User: Target sequence: MAQLPEETITTVLNLQRRLLTIIHEATATGYNIVERYGETEVTVSDLAQLDNVQERADTYHSRFYNLLRRIAESQPIAETAMIDLLLLSIAEAQATVEALEASIRETKRDWNLL
Starting binder sequence: DAFDALVEEYGLSEEERAQLALARHLYFIYNPGATEEDEAYIDFARKYILVMRHIDEDPSIVDRYAAELSPRNAKLFRILVANLEASR

Predicted starting complex, target first:
Amino acid sequence: MAQLPEETITTVLNLQRRLLTIIHEATATGYNIVERYGETEVTVSDLAQLDNVQERADTYHSRFYNLLRRIAESQPIAETAMIDLLLLSIAEAQATVEALEASIRETKRDWNLL
Amino acid sequence: DAFDALVEEYGLSEEERAQLALARHLYFIYNPGATEEDEAYIDFARKYILVMRHIDEDPSIVDRYAAELSPRNAKLFRILVANLEASR
């Protein structure tokens, strides 16, 4: 997109890749917990946490899709507010992705699903 | 719908309607799951309209209104106000 630096586009696409991986890993971990241990009083809290991880990752993935698409279709140029919201969202997502990845790793460790 | 109600209530010009439409669009991108009936959205939208109308006479309303919003919505509010000032 001519309105965005190439570095910014690459950063967003890399974040979207990580977010999709998070959605997959959260879903797979939840499936494996239920398959091996069932949905019980001892598993239900971590299953709910994995659902939250998935929802948060989906939120950022959808936001990046919507903002990039809207910026790309804007004429004559994108509103600066769209660009500024994208930049804010990159900063928020970079911090959040690290936390979500760590949460999944910790849950896998807790349930011996390495 | 809430957009049309606000347009009618304030008698928004075509320029003001375009700015409110942008604000609405970004609000729901930034706040997925919100609806146009949410008091938080309506309060945000009213404050933005009043900024459009009064920022030249009283620039301090930006900080006052931002302080009345959640920290999250205050960030978006300031992005929109900066965009508004650049477009004028």
Where do these two meet?

Reply: The target is a cyanobacterial DUF4254 domain-containing protein. The site spans its helical residues from T59 to R70 and from T80 to E92, plus E79 in a loop. The 88-residue minibinder faces it with helices 2 and 5. All structures and binding outcomes here are computed, not measured. Each round is compared with the reference, the best design so far.

User: What happens with N83->D, in the binder's helix 5?

Reply: The modelled interface deteriorates sharply. N83 hydrogen-bonds to target E79 and T80 and to the backbone of T80 and A81. Aspartate keeps only the backbone bonds, and the pose shifts. A negative charge near E79 may be unwelcome in this setting.

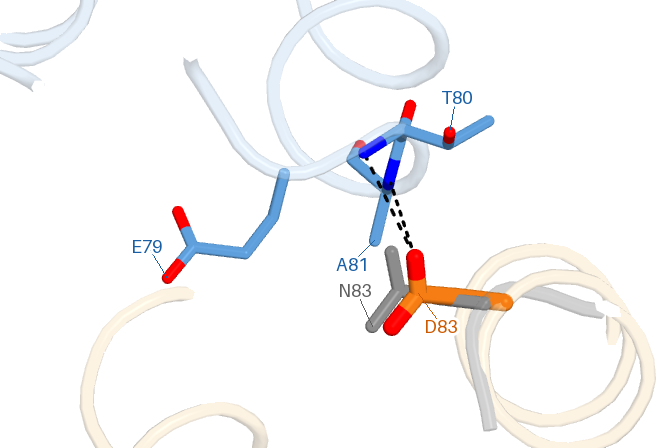
N83->D by target E79, T80 and A81, with the old side chain gray, the new one orange and target residues blue. The close-ups each come from a single predicted structure, whose polar contacts are dashed; only those that persist from model to model count as bonds in the text.

User: And L80->M, on the same helix?

Reply: A large deterioration follows in the model. Binder L80 only grazes target A81, yet methionine leaves no reliable binding pose. So faint a contact does not explain the result.

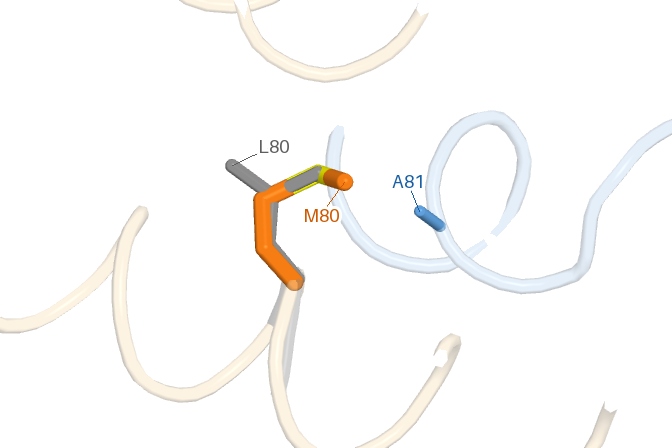
L80->M overlaid on the reference pose, near target A81.

User: How does L22->N + I79->E fare?

Reply: The modelled interface deteriorates badly, and the binder cannot be placed with confidence. Its L22 rests against target E79, and its I79 against A81, D84 and L88. Both replacements remove hydrophobic surface, and glutamate might repel target D84, but their effects cannot be separated.

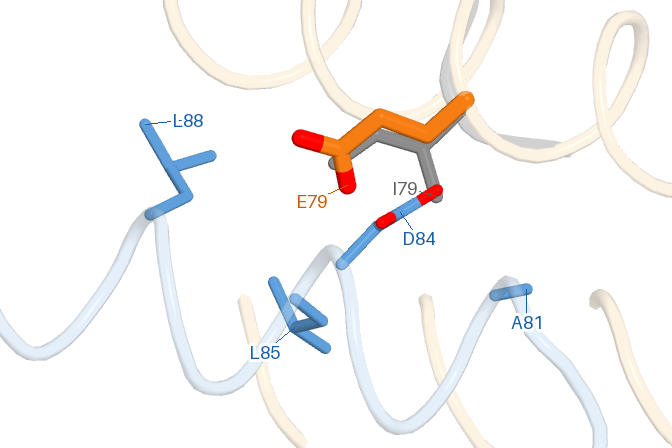
I79->E overlaid on the reference pose, with target A81, D84, L85 and L88.

User: What about L76->M?

Reply: It brings a steep deterioration of the modelled interface. Binder L76 lies against target L85, whereas the methionine variant has no dependable pose. Both side chains are hydrophobic, so leucine's particular shape probably matters.

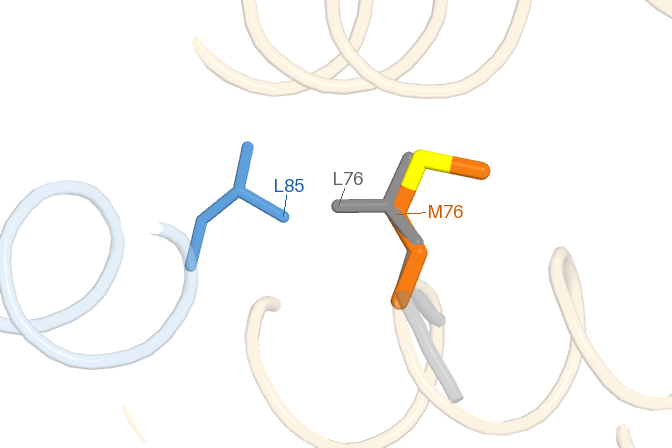
L76->M overlaid on the reference pose, beside target L85.

User: What does K75->R do?

Reply: The modelled interface is essentially unchanged. Arginine leans on target L88 as lysine does, and both offer a long stem with a positive tip. The reference keeps K75.

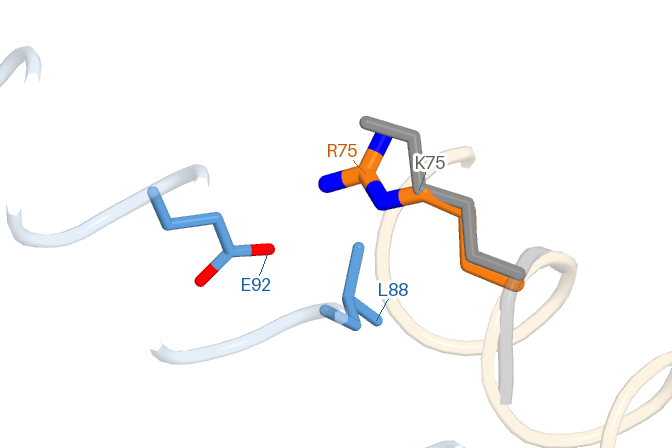
K75->R with target L88 and E92.

User: And L22->K + Y30->Q, both in helix 2?

Reply: Together they make the modelled interface deteriorate greatly. Binder Y30 lies across target R63, L85, L88 and E92 and hydrogen-bonds to E92, while L22 meets target E79. No convincing pose remains. Glutamine lacks the ring's broad surface, though the lysine could also be responsible.

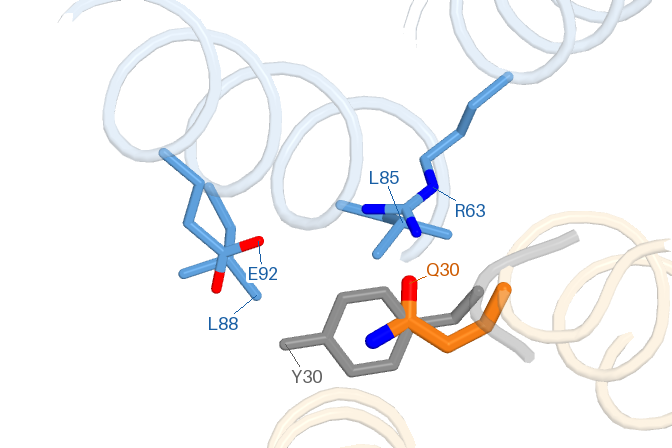
Y30->Q with target R63, L85, L88 and E92.

User: How about R72->K + L80->R?

Reply: The modelled interface deteriorates heavily, and the pose becomes uncertain. Binder R72 sits near the like-charged target R63, and lysine retains that charge. Arginine puts a charge where L80 brushes target A81. Since L80->M also loses the pose, position 80 is a suspect, but this round does not isolate it.

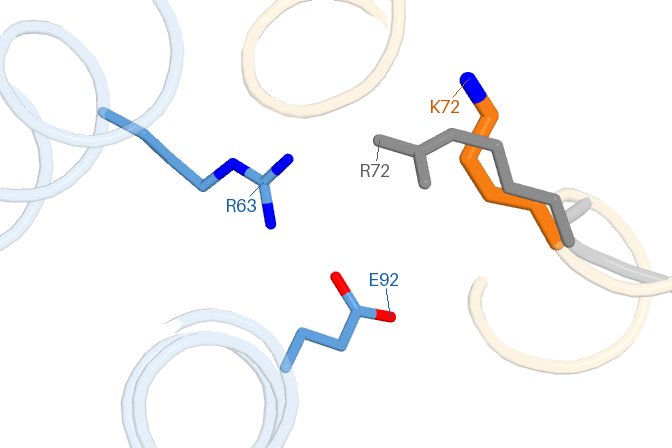
R72->K overlaid on the reference pose, near target R63 and E92.

User: What does L22->V do alone?

Reply: It causes a major deterioration in the prediction. Leucine reaches target E79, while valine yields no trustworthy pose. Valine is shorter and less suited to helices, so reach or local structure may be at stake.

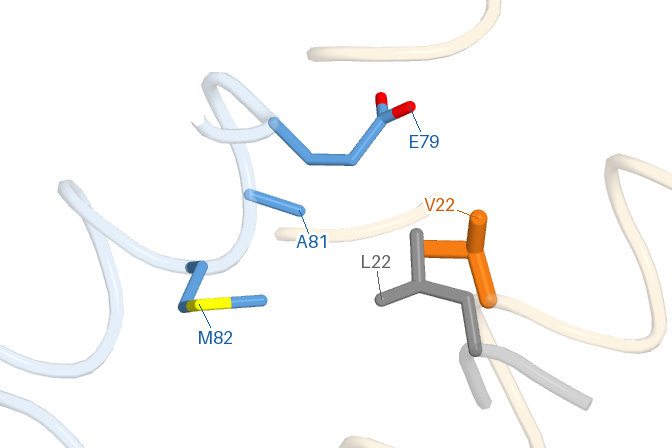
L22->V with target E79, A81 and M82.

User: And L26->V + Y30->K?

Reply: The modelled interface deteriorates severely, with no clear docking arrangement. Binder L26 nestles among target A81, M82 and L85. Shortening it while removing the Y30 ring probably uncovers this hydrophobic patch, although neither replacement is tested alone.

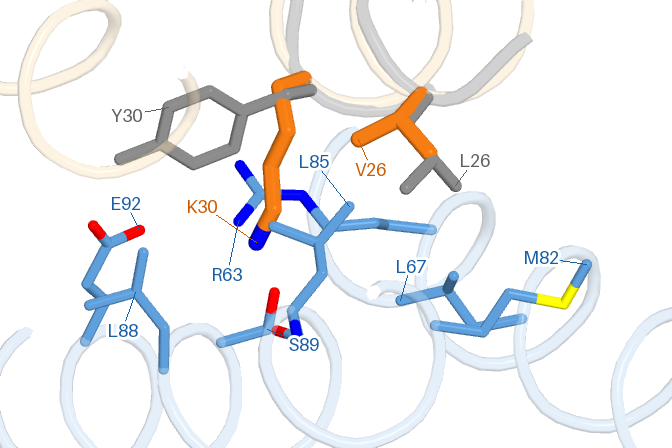
L26->V + Y30->K overlaid on the reference pose, with target residues including R63, M82, L85 and E92.

User: What of L26->R + Y30->V?

Reply: Again the predicted deterioration is large, and no pose is credible. Arginine brings charge to the nonpolar spot that binder L26 fills, and valine cannot make tyrosine's hydrogen bond to target E92. Either could contribute.

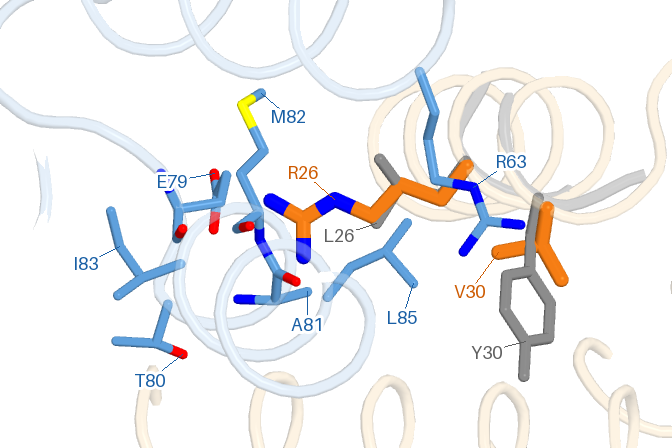
L26->R + Y30->V overlaid on the reference pose, with target residues including R63, A81, M82 and L85.

User: How does I79->P turn out?

Reply: The modelled interface deteriorates drastically. Isoleucine's contacts with target A81, D84 and L88 give way to an unresolved pose. Proline lacks a backbone NH for helical hydrogen bonding, so it may also distort the binder's helix 5.

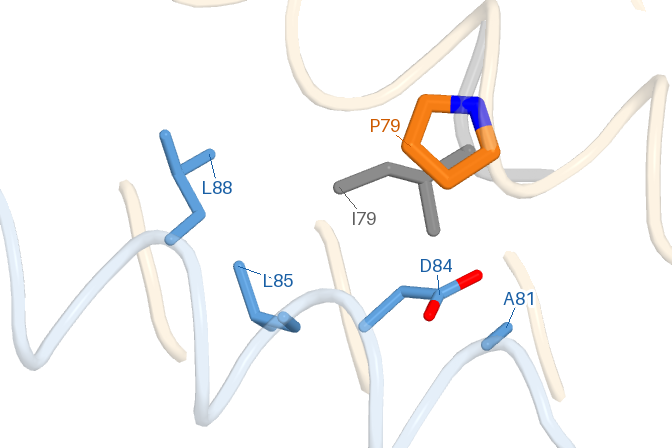
I79->P overlaid on the reference pose, with target A81, D84, L85 and L88.

User: And G33->N, in a binder loop?

Reply: The modelled interface improves, and this variant becomes the reference. Neither glycine nor asparagine touches the target consistently, so contacts do not account for the gain. An effect on the loop's shape is possible.

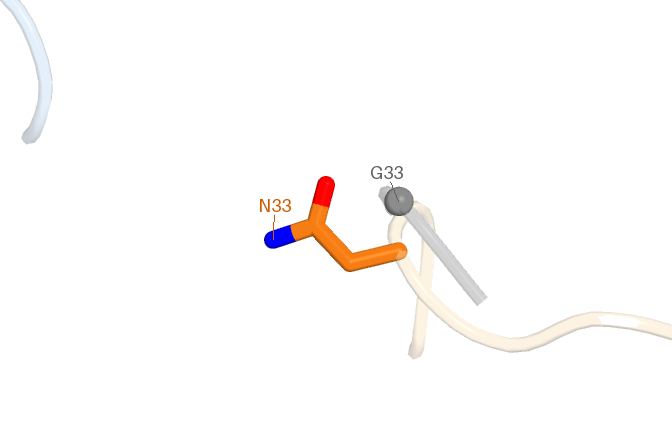
G33->N, with no target residue near enough to be drawn.

User: What happens with I79->L + N83->H?

Reply: Against the new reference, the modelled interface deteriorates strongly. Leucine still meets target A81 and D84 but trades L88 for L85. Histidine keeps a hydrogen bond to target E79 but loses those to the T80 and A81 backbone. Binder I29 also parts from target R63, and binder L76 from L85. Altered packing and lost backbone bonds are both plausible causes.

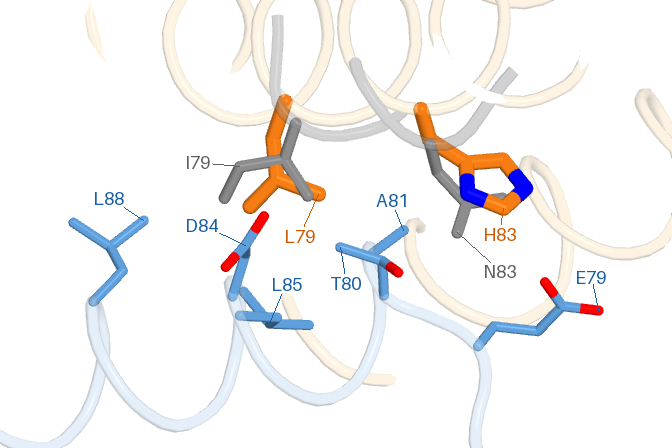
I79->L + N83->H with target E79, T80, A81, D84, L85 and L88.

User: And H25->E + N83->D?

Reply: This pair improves the modelled interface and joins N33 in the reference. Binder H25 touches and hydrogen-bonds to target R70, and glutamate turns that into a salt bridge. D83 keeps the bonds to the target's T80 and A81 backbone, but swaps a hydrogen bond to E79 for a like-charge encounter. Given the first round, the salt bridge may outweigh a cost at 83. However, N33 is now present too, and H25->E is not tested alone.

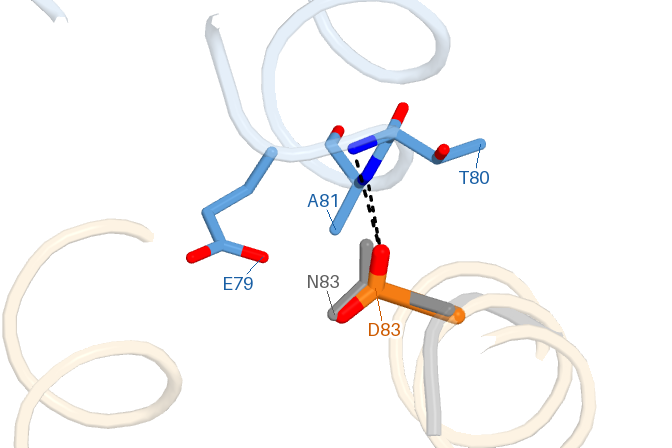
N83->D with target E79, T80 and A81.

User: How does L76->V + I79->T do?

Reply: The modelled interface deteriorates substantially. Valine scarcely reaches target L85, and threonine meets A81 and L85 but no longer D84 or L88. Binder Y30 leaves L88 and moves its hydrogen bond from target E92 to S89. Meanwhile binder I29 gains target N66, K75 forms a salt bridge with E92, and D83 escapes the like charge of E79. These gains apparently cannot make up for thinner hydrophobic packing.

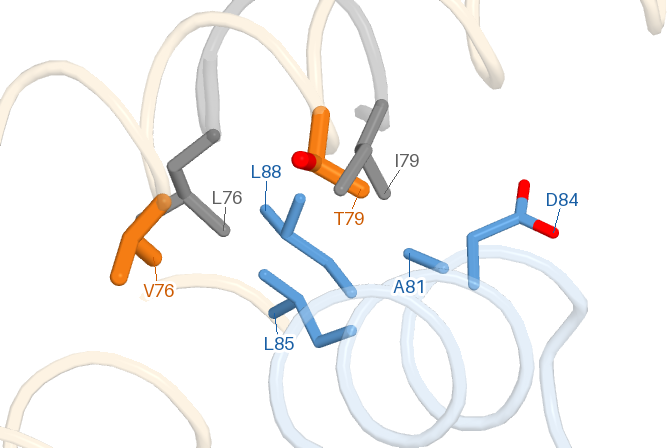
L76->V + I79->T with target A81, D84, L85 and L88.

User: What does R72->E do?

Reply: An improvement shows in the modelled interface, making this the reference. Arginine faces a like charge in target R63, whereas glutamate forms a salt bridge with it, so repulsion probably becomes attraction. Binder I29 gains contact with target N66, P32 meets T59, and the Y30 backbone hydrogen-bonds to R63. Binder D83 loses its bond to the T80 backbone.

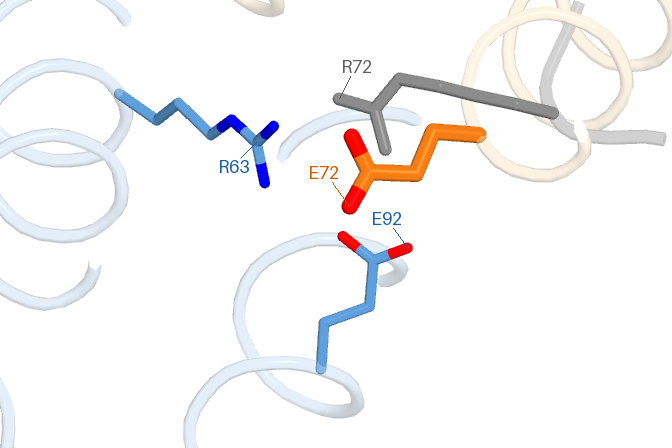
R72->E with target R63 and E92.

User: Which design is best overall?

Reply: The one carrying H25->E + G33->N + R72->E + N83->D. Its predicted interface is confident and far better than the starting one.
Final sequence: DAFDALVEEYGLSEEERAQLALARELYFIYNPNATEEDEAYIDFARKYILVMRHIDEDPSIVDRYAAELSPENAKLFRILVADLEASR

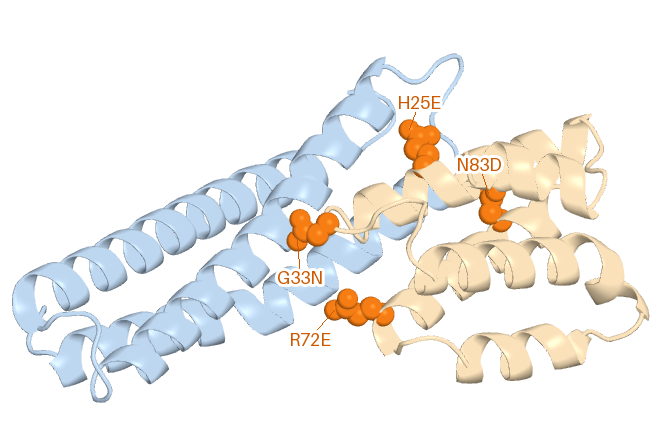
The final complex, with the target pale blue, the binder pale orange and side chains that differ from the start as orange spheres.

User: What does this target want from a binder?

Reply: The predictions favor a closely fitted hydrophobic center over target A81, M82, L85 and L88, supplied by binder L26, L76, I79 and Y30, whose hydroxyl also reaches target E92. Leucine is preferred at binder positions 22 and 80 as well. Evidence for L26 and Y30 comes only from paired replacements.

Around that center, the predictions favor complementary charges: glutamate at binder 72 for target R63 and, less certainly, at 25 for R70. Binder 75 accepts lysine or arginine against target L88, and the final lysine pairs with E92. At binder 83, a small polar side chain that bonds to the target backbone around A81 seems suitable, though aspartate's value depends on context. Asparagine is favored over glycine at 33, without steady target contact.

The models argue against a positive charge facing target R63, proline at binder 79, and smaller or charged side chains in the hydrophobic center. Even mild replacements such as L22->V, L76->M and L80->M are predicted to be costly.